A phenylalanine, flanked by a methionine on one side and small alanines on the other, is the most distinctive residue of the site considered here. It belongs to an ACB domain-containing protein, possibly represented by just one domain, and the binder is a nanobody (VHH). All structures and effects described below are computed from models of the interface, and none is measured.

Target sequence: MSEEISAQLKNEFNETSELAKSLPIGVTNQEKLQLYAHFKQANEGDINTDRPGMMDFAGKAKWDEWNKLKGMSKQAAMEKYIQVYKDLKAKYVKD

Starting nanobody sequence: EVQLVESGGGVVQPGGSLRLSCVASRIFSGPGFMAWYRQTPGNQRDWLATIYDERLIVYADSVKGRFTVSRDNAKNTVYLQMNSLRPEDTALYYCRDLLYEYWGQGTLVTVSS

Predicted structure:
Amino acid sequence: MSEEISAQLKNEFNETSELAKSLPIGVTNQEKLQLYAHFKQANEGDINTDRPGMMDFAGKAKWDEWNKLKGMSKQAAMEKYIQVYKDLKAKYVKD
Amino acid sequence: EVQLVESGGGVVQPGGSLRLSCVASRIFSGPGFMAWYRQTPGNQRDWLATIYDERLIVYADSVKGRFTVSRDNAKNTVYLQMNSLRPEDTALYYCRDLLYEYWGQGTLVTVSS
């Protein structure tokens, strides 16, 4: 059986997801998709829906990025989410 | 707090042109996946166009060739250029952020002789 995710990691993940809402102008769509996909994997695990059909380009992009993370544990996804945010903050936010 | 604000609507004659703007202010890292919709009274919102990036823009058949979407990331703005307007284009026009699924308040376009 897998170990429970620590309260510290859950708290940091939740705080990071709130901070990500304030990332500045300049973050690309692909970077936003990386945060989105790791958020979904962290909260829901593997994608369990069918790929959206014709004309739903946003849905397909979201699905494709989440599907790439299939097999990643919820704990690993939380850790990766936090790291992705930190990298984006360092790239786009000036102290 | 997410806020999308459409502007640029107004009254024009048939055959005229308008440029609508959608500004994503005070919330996030500029426009993401954006779409334009329109709505007439008593009807559902009709999809018009989606922009993923400058290289992937898709239009509904009803507006293809007449409407053009573009964006200016420095101004956090997406545009809808509407040409060759017809009375049936009269509607409330909305933008939508498709990643987080937010809507704007809408801007009214009236095409009448």
């Amino acid at each position: 059986m897998s170990e429970e995710i620590s309260a510290q990691l859950k708290n940091e993940f939740n705080e990071t997801s709130e901070l990500a809402k304030s990332l500045p102008i300049g973050v690309t769509n692909q970077e936003k998709l990386q945060l989105y996909a790791h958020f979904k994997q962290a909260n829901e695990g593997d994608i369990n829906t069918d790929r959206p059909g014709m004309m739903d380009f946003a849905g397909k992009a979201k699905w494709d990025e989440w599907n790439k993370l299939k097999g990643m544990s919820k704990q690993a996804a939380m850790e990766k989410y936090i790291q992705v945010y930190k990298d984006l903050k360092a790239k786009y936010v000036k102290d | 707090e997410v806020q999308l604000v459409e502007s640029g609507g107004g009254v024009v004659q048939p055959g005229g042109s308008l440029r609508l703007s959608c500004v994503a202010s005070r919330i996030f890292s500029g426009p993401g996946f954006m779409a334009w919709y329109r709505q007439t009274p008593g009807n559902q919102r009709d999809w018009l166009a989606t922009i993923y990036d400058e290289r992937l823009i898709v239009y509904a058949d009803s507006v293809k060739g007449r409407f053009t979407v573009s964006r200016d990331n420095a101004k956090n703005t997406v545009y809808l250029q509407m040409n060759s307007l017809r009375p049936e284009d009269t509607a409330l026009y909305y933008c939508r952020d498709l990643l987080y699924e937010y809507w704007g308040q809408g801007t009214l376009v009236t095409v009448s002789s």

Numbering runs sequentially along each chain and follows no antibody scheme. Edits always refer to the binder, and target residues are identified as such. Each variant is made from, and compared with, the best design so far, called the reference.

## Variant 1

The edits are L56->M + L98->F. In CDR2, L56 lies against target F57, while in CDR3, L98 touches target A58 and hydrogen-bonds through its backbone to target K62. With both in place, the binder is predicted to bind less well. The model cannot place it reliably, so neither the longer methionine nor the bulkier phenylalanine can be singled out.

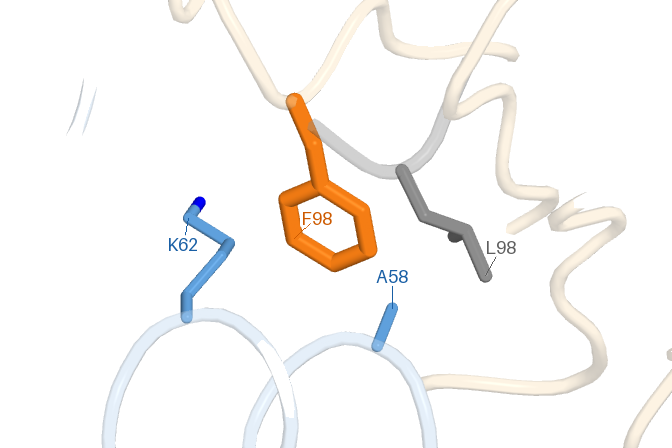
L98->F near target A58 and K62, with the old side chain gray, the new one orange and target residues blue. These views use one predicted model apiece and draw its polar contacts as dashes; the text counts only contacts that most of the models share.

## Variant 2

F28->I + L99->F alters a CDR1 ring resting on target K21 and a CDR3 leucine lodged among target K32, Y36 and K62. The predicted outcome is a loss of binding. No dependable pose emerges. A rigid ring may fit poorly between the lysine chains, though removing the ring at 28 could matter equally.

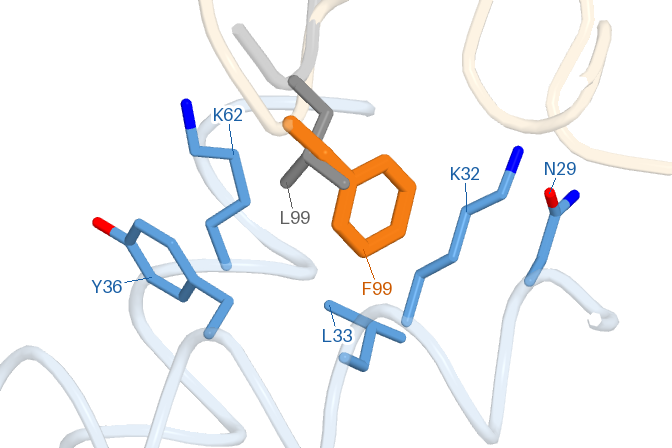
L99->F with target N29, K32, L33, Y36 and K62.

## Variant 3

Y52->D + L56->R puts charges into CDR2, where the Y52 backbone hydrogen-bonds to target N29 and L56 touches target F57. For modelled binding, the pair is beneficial, and it becomes the reference. Neither new residue keeps a consistent hold on the target, and binder F33 loses touch with target L33. The contacts do not explain the gain.

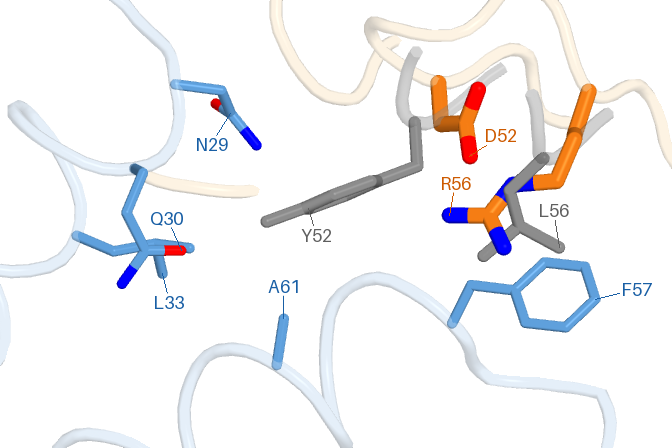
Y52->D + L56->R with target N29, Q30, L33, F57 and A61.

## Variant 4

F33->L replaces the CDR1 ring that covers target N29, A58 and A61. After this edit, the binder is expected to show a large loss in affinity, and its placement becomes uncertain. Because the edit stands alone, it points directly to position 33. Alanines leave room for a broad, flat partner, and leucine is probably too small to cover them, despite being hydrophobic.

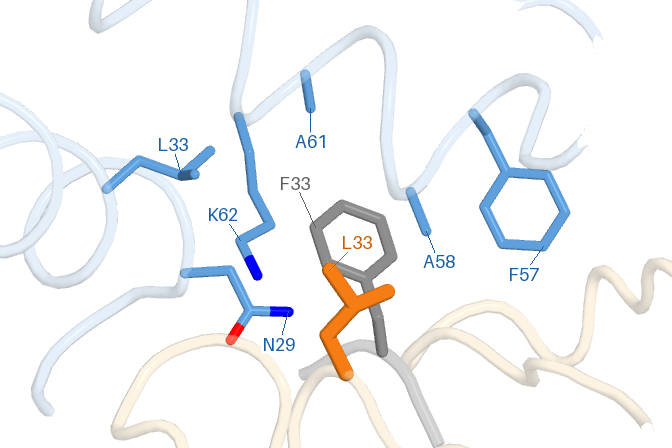
F33->L with target N29, L33, F57, A58, A61 and K62.

## Variant 5

F33->W + Y100->W enlarges that same ring and a CDR3 tyrosine lying against target K32. With these edits introduced, predicted affinity rises, and both are carried forward. W33 keeps the old contacts and adds target L33 and F57, while W100 turns to target Y36 and F39. Binder F28 and S29 also gain hydrogen bonds. The larger rings plausibly bury more nonpolar surface, but their separate shares are unknown.

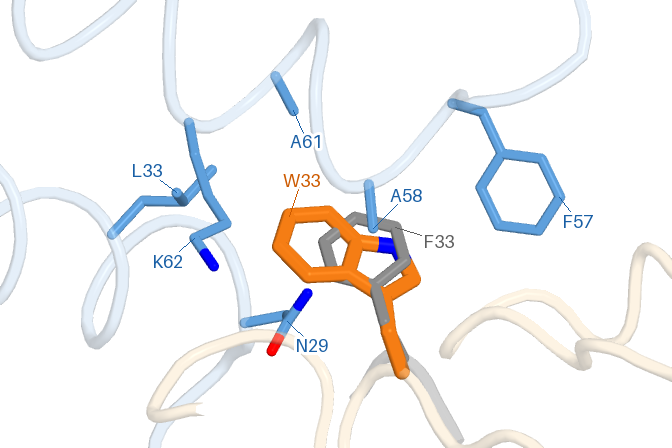
F33->W with target N29, L33, F57, A58, A61 and K62.

## Variant 6

S29->M + G30->S edits CDR1, where S29 hydrogen-bonds to the backbone of target P24 and touches target V27, and the G30 backbone bonds to target K32. The binder is predicted to bind about as well as before, so the reference is kept. M29 only grazes target K32, whereas S30 retains the backbone bond, adds a side-chain bond to that lysine and meets target I25. Gains at one position may offset losses at the other.

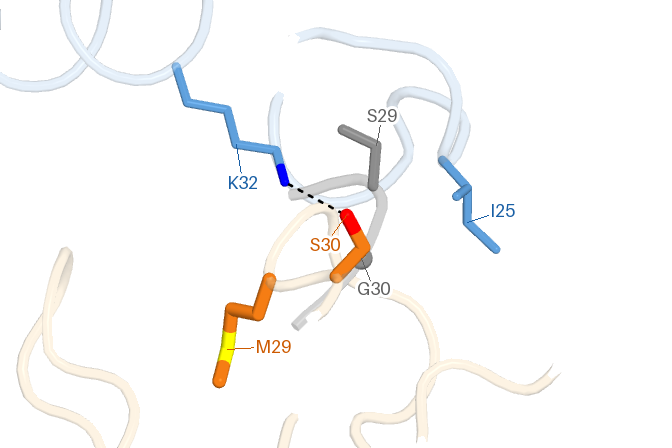
S29->M + G30->S near target I25 and K32, with the old binder laid onto the new pose.

## Variant 7

G32->S adds a side chain to a CDR1 position that only brushes target N29 and K32. The computed outcome is a gain in binding, and the edit is kept. The serine itself is just as peripheral. However, the backbone of binder P31 now bonds to target K32, and binder D53 bonds to the backbone of target N29, while binder W33 and T50 leave target F57. Serine is less flexible than glycine and may act by settling the loop.

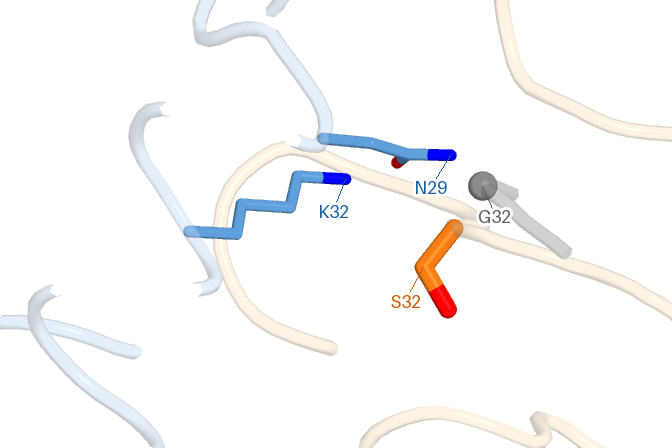
G32->S with target N29 and K32.

## Variant 8

The edits are F28->H + L99->I. F28 rests on target A20 and K21, with a backbone bond to target K32. L99 sits among target K32, Y36 and K62, with a backbone bond to the last. For predicted binding, the pair is strongly detrimental. H28 merely skims target K21, L23 and I25, I99 moves to target N29 and K32, and binder S29 loses bonds to the target's P24 and G26 backbone. New contacts with target F57 apparently fail to compensate in this setting.

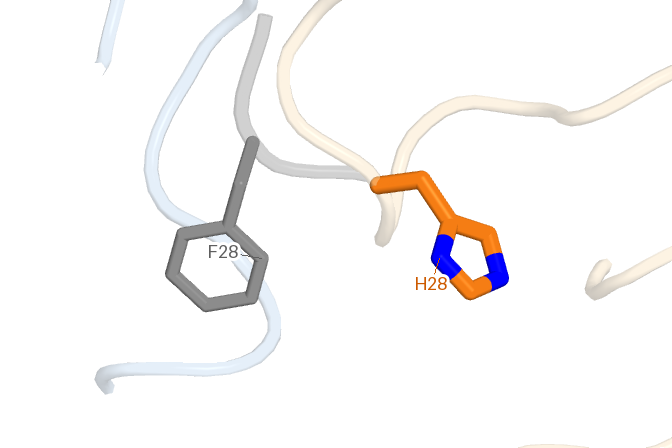
F28->H, with the old binder laid onto the new pose and no target residue close enough to be drawn.

## Variant 9

F28->H + P31->L + W33->F + L99->I repeats the previous pair and also edits P31, whose backbone bonds to target K32, and W33, which covers target N29, L33, A58 and A61. After these edits, the binder is expected to gain affinity, and the variant becomes the reference.

The pose shifts. H28 now touches target S22 and pairs backbone to backbone with target I25, I99 meets target N29, K32 and L33, and L31 makes little contact. F33 trades target L33 for F57, which binder T50, D52 and R56 also touch. Comparison with variant 8 shows that L31, F33 or both reverse the pair's predicted effect, perhaps by letting CDR1 settle differently.

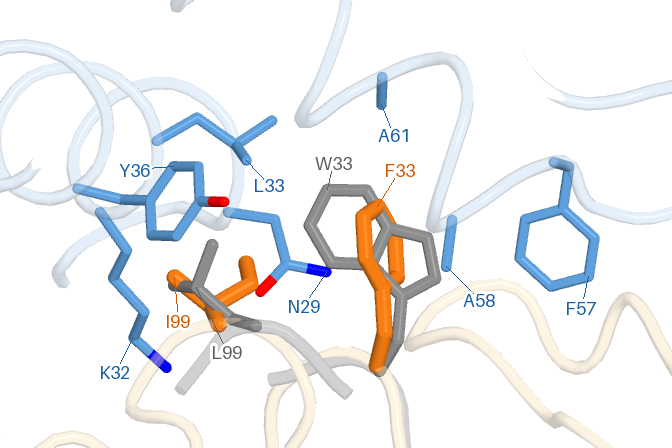
W33->F + L99->I with target N29, K32, L33, Y36, F57, A58 and A61.

## Variant 10

S29->R + G30->T + D52->L + R56->N spans CDR1 and CDR2. The S29 backbone bonds to target L23 and K32, the G30 backbone bonds to target K32, and D52 and R56 flank target F57. With these edits, modelled affinity falls sharply. T30 and L52 gain contacts, but R29 and N56 find no lasting partner, and binder F33 leaves target F57. Losing the backbone bonds at 29 is one possible cause among several.

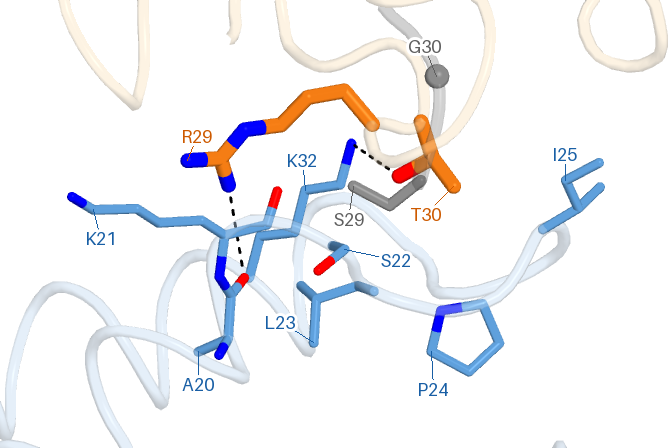
S29->R + G30->T with target A20, K21, S22, L23, P24, I25 and K32.

## Variant 11

F33->Y + L98->G adds a hydroxyl to the ring over target N29, F57, A58 and A61, and strips the side chain from a residue whose backbone bonds to target K62. The binder is predicted to bind much less well. Both positions keep their contacts, yet binder R96 now approaches the like-charged target K62, and binder W100 leaves target A20. Glycine may loosen CDR3 and permit this repulsion.

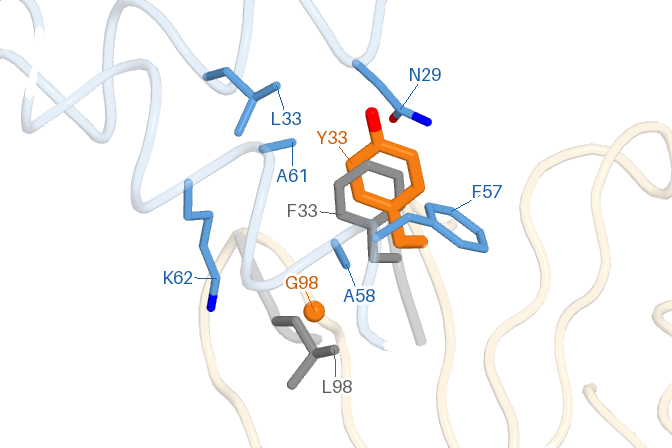
F33->Y + L98->G with target N29, L33, F57, A58, A61 and K62.

## Variant 12

D53->Q + V58->L changes a CDR2 aspartate with no persistent partner and a valine set against target M55 and F57. The predicted outcome is a large loss of binding. Q53 hydrogen-bonds to target N29, which binder F33 no longer touches, and L58 exchanges target F57 for D56. Moving a nonpolar side chain from a ring to a carboxylate is likely unfavorable, although either edit could be responsible.

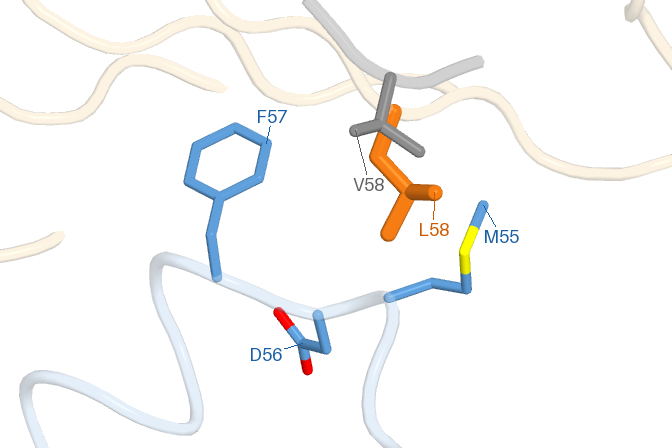
V58->L with target M55, D56 and F57.

## Variant 13

H28->R + F33->Y alters the residue that touches target S22 and pairs with the target I25 backbone, along with the ring over the target's alanines. For modelled binding, the pair is essentially neutral, and the reference stays. R28 keeps the histidine's contacts, as might be expected when the hydrogen bond comes from the main chain. Y33 keeps the phenylalanine's and adds target L33. This tolerance makes L98->G the likelier cause of the loss in variant 11.

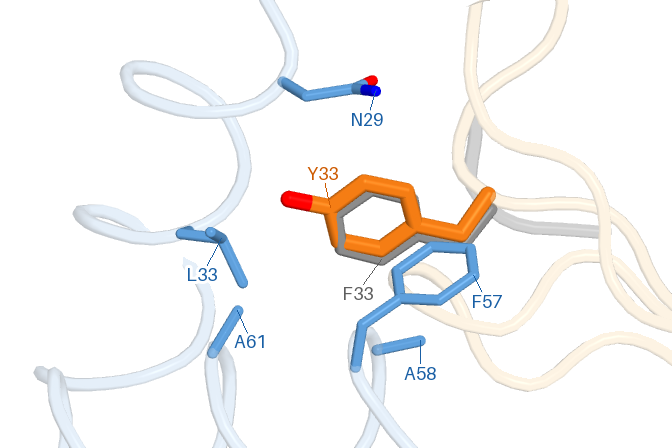
F33->Y with target N29, L33, F57, A58 and A61.

## Variant 14

In I51->L + E101->P, the CDR2 isoleucine hardly reaches target F57, while the CDR3 glutamate lies against target Y36 and forms a salt bridge with target K62. After these edits, the binder is expected to lose much of its affinity. No trustworthy pose is found. Proline cannot form the salt bridge and constrains the backbone, making it the more obvious suspect, but its effect is not isolated.

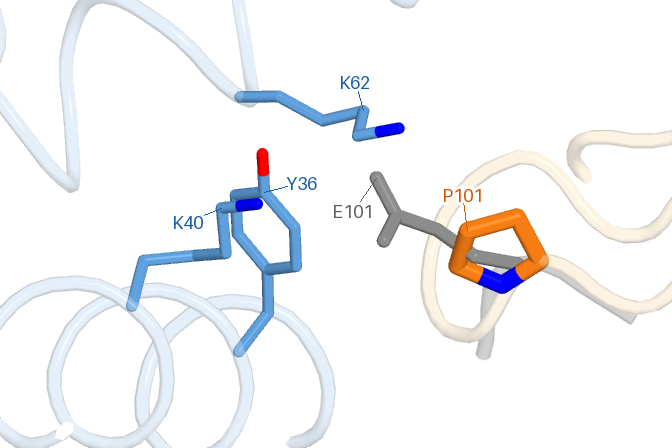
E101->P near target Y36, K40 and K62, with the variant laid onto the earlier design's pose.

## Variant 15

S29->L + I99->E replaces the serine whose backbone bonds to target L23 and K32, and the isoleucine nestled against target N29, K32 and L33. With these edits, predicted affinity drops steeply, and the binder has no well-defined position. Despite the nearby lysine, glutamate may be costly to bury in a partly nonpolar spot, and leucine may disturb the backbone pairing at 29.

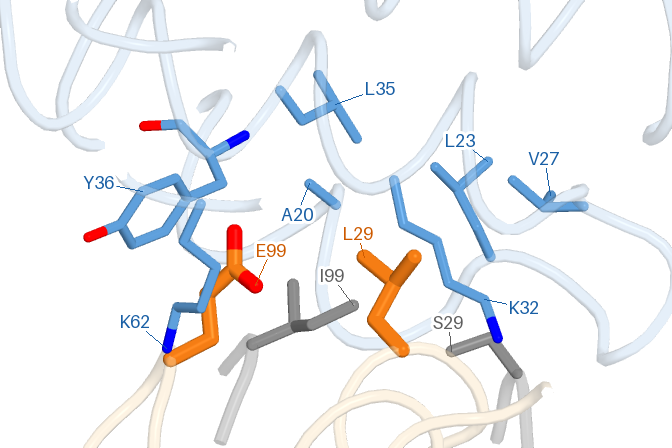
S29->L + I99->E with target A20, L23, V27, K32, L35, Y36 and K62.

## Variant 16

S29->Q + D52->F + I99->R + Y102->E revisits those two positions and also changes D52, beside target F57, and the CDR3 tyrosine that grazes target K21. The binder is predicted to bind far more weakly. Its pose is unresolved, and the edits cannot be separated. Arginine at 99 would put positive charge beside target K32, which could contribute.

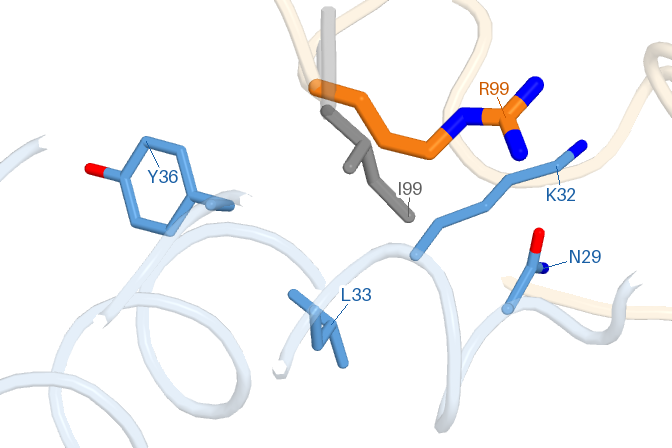
I99->R near target N29, K32, L33 and Y36, with the variant laid onto the earlier design's pose.

## Variant 17

H28->F + S32->G + F33->W + D52->Y restores residues from earlier references. H28 pairs with the target I25 backbone, S32 brushes target N29 and K32, and F33 and D52 both touch target F57. The computed outcome is a large loss of binding. The pose shifts, and although Y52 bonds to the backbone of target F57 and A58, the backbone bonds from binder positions 28 and 29 disappear. Residues that suited an earlier arrangement evidently need not suit this one.

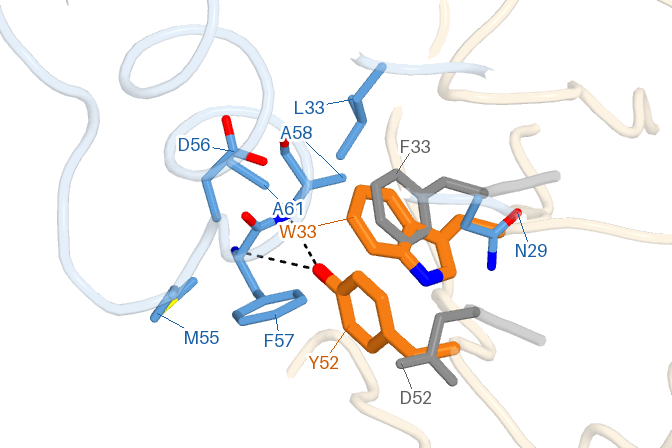
F33->W + D52->Y with target N29, L33, M55, D56, F57, A58 and A61.

## Variant 18

S29->W + I51->Y places large rings at the serine bonded to target L23 and K32 and at the isoleucine just within reach of target F57. For predicted binding, the pair is strongly detrimental. W29 rests on target K21 without the serine's backbone bonds, and Y51 has no regular partner. CDR3 also loses contacts with target A20, N29 and Y36, suggesting that the added bulk displaces the binder.

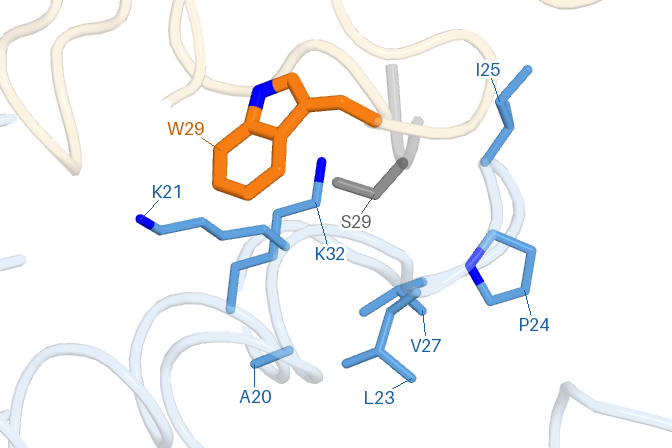
S29->W with target A20, K21, L23, P24, I25, V27 and K32.

## Variant 19

S29->V + F33->W changes the same backbone-bonded serine and the ring over target N29, F57, A58 and A61. After these edits, the binder is expected to show a large loss in affinity, and it cannot be placed with confidence. Branched valine may distort CDR1. Tryptophan, although accommodated in variant 5, may also fit the shifted pose poorly.

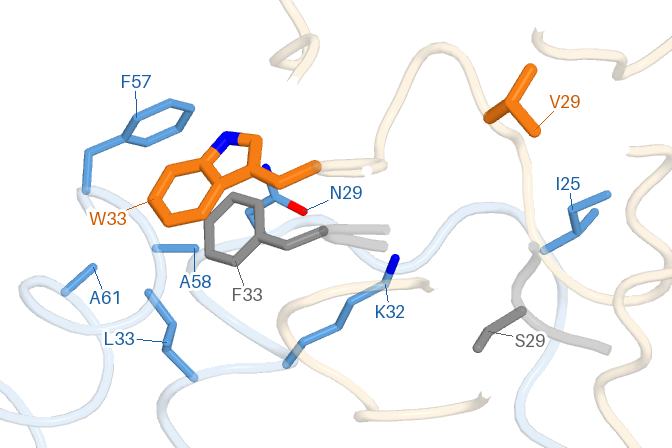
S29->V + F33->W with target I25, N29, K32, L33, F57, A58 and A61.

## Final design and target preferences

The best design is variant 9, which carries F28->H + P31->L + G32->S + Y52->D + L56->R + L99->I + Y100->W relative to the start. Its interface is modelled with confidence, and it is predicted to bind far better than the starting nanobody.

Final sequence: EVQLVESGGGVVQPGGSLRLSCVASRIHSGLSFMAWYRQTPGNQRDWLATIDDERRIVYADSVKGRFTVSRDNAKNTVYLQMNSLRPEDTALYYCRDLIWEYWGQGTLVTVSS

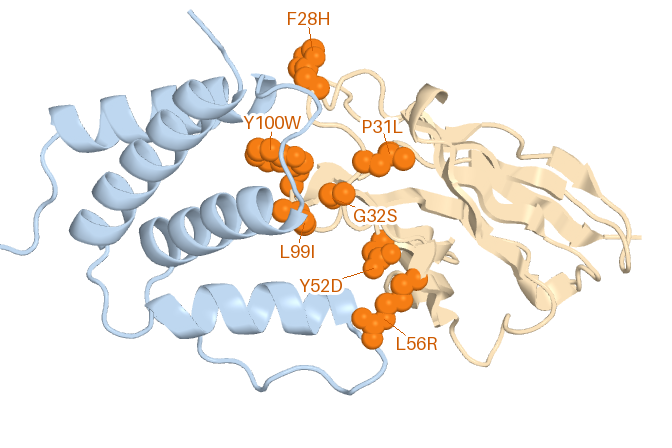
The whole final complex, with the target pale blue, the binder pale orange and side chains that differ from the start as orange spheres.

The predictions favor an aromatic ring at binder position 33, over target N29, F57, A58 and A61. Phenylalanine serves, tyrosine appears tolerated, tryptophan depends on context, and leucine should be avoided. Beside it, binder W47 and V58 give nonpolar cover to target M55, while T50, D52, R56 and V58 surround target F57.

In CDR1, the models favor backbone hydrogen bonds from positions 28 to 30 to target L23, I25 and K32. Position 28 accepts histidine or arginine in this pose, and serine is preferred to glycine at 32. Serine is also the safest choice at 29. Methionine is tolerated there in the earlier pose, but every replacement in the final pose accompanies a large predicted loss, always alongside other edits.

In CDR3, the predictions favor leucine at 98, an aliphatic residue at 99 against target K32 and L33, tryptophan at 100 near target A20, and glutamate at 101 to pair with target K62. Glycine at 98, charge at 99 and proline at 101 appear only in poorly performing combinations and are best avoided. Edits are best judged together, since a pair predicted to weaken binding can become part of a gain once neighboring residues change.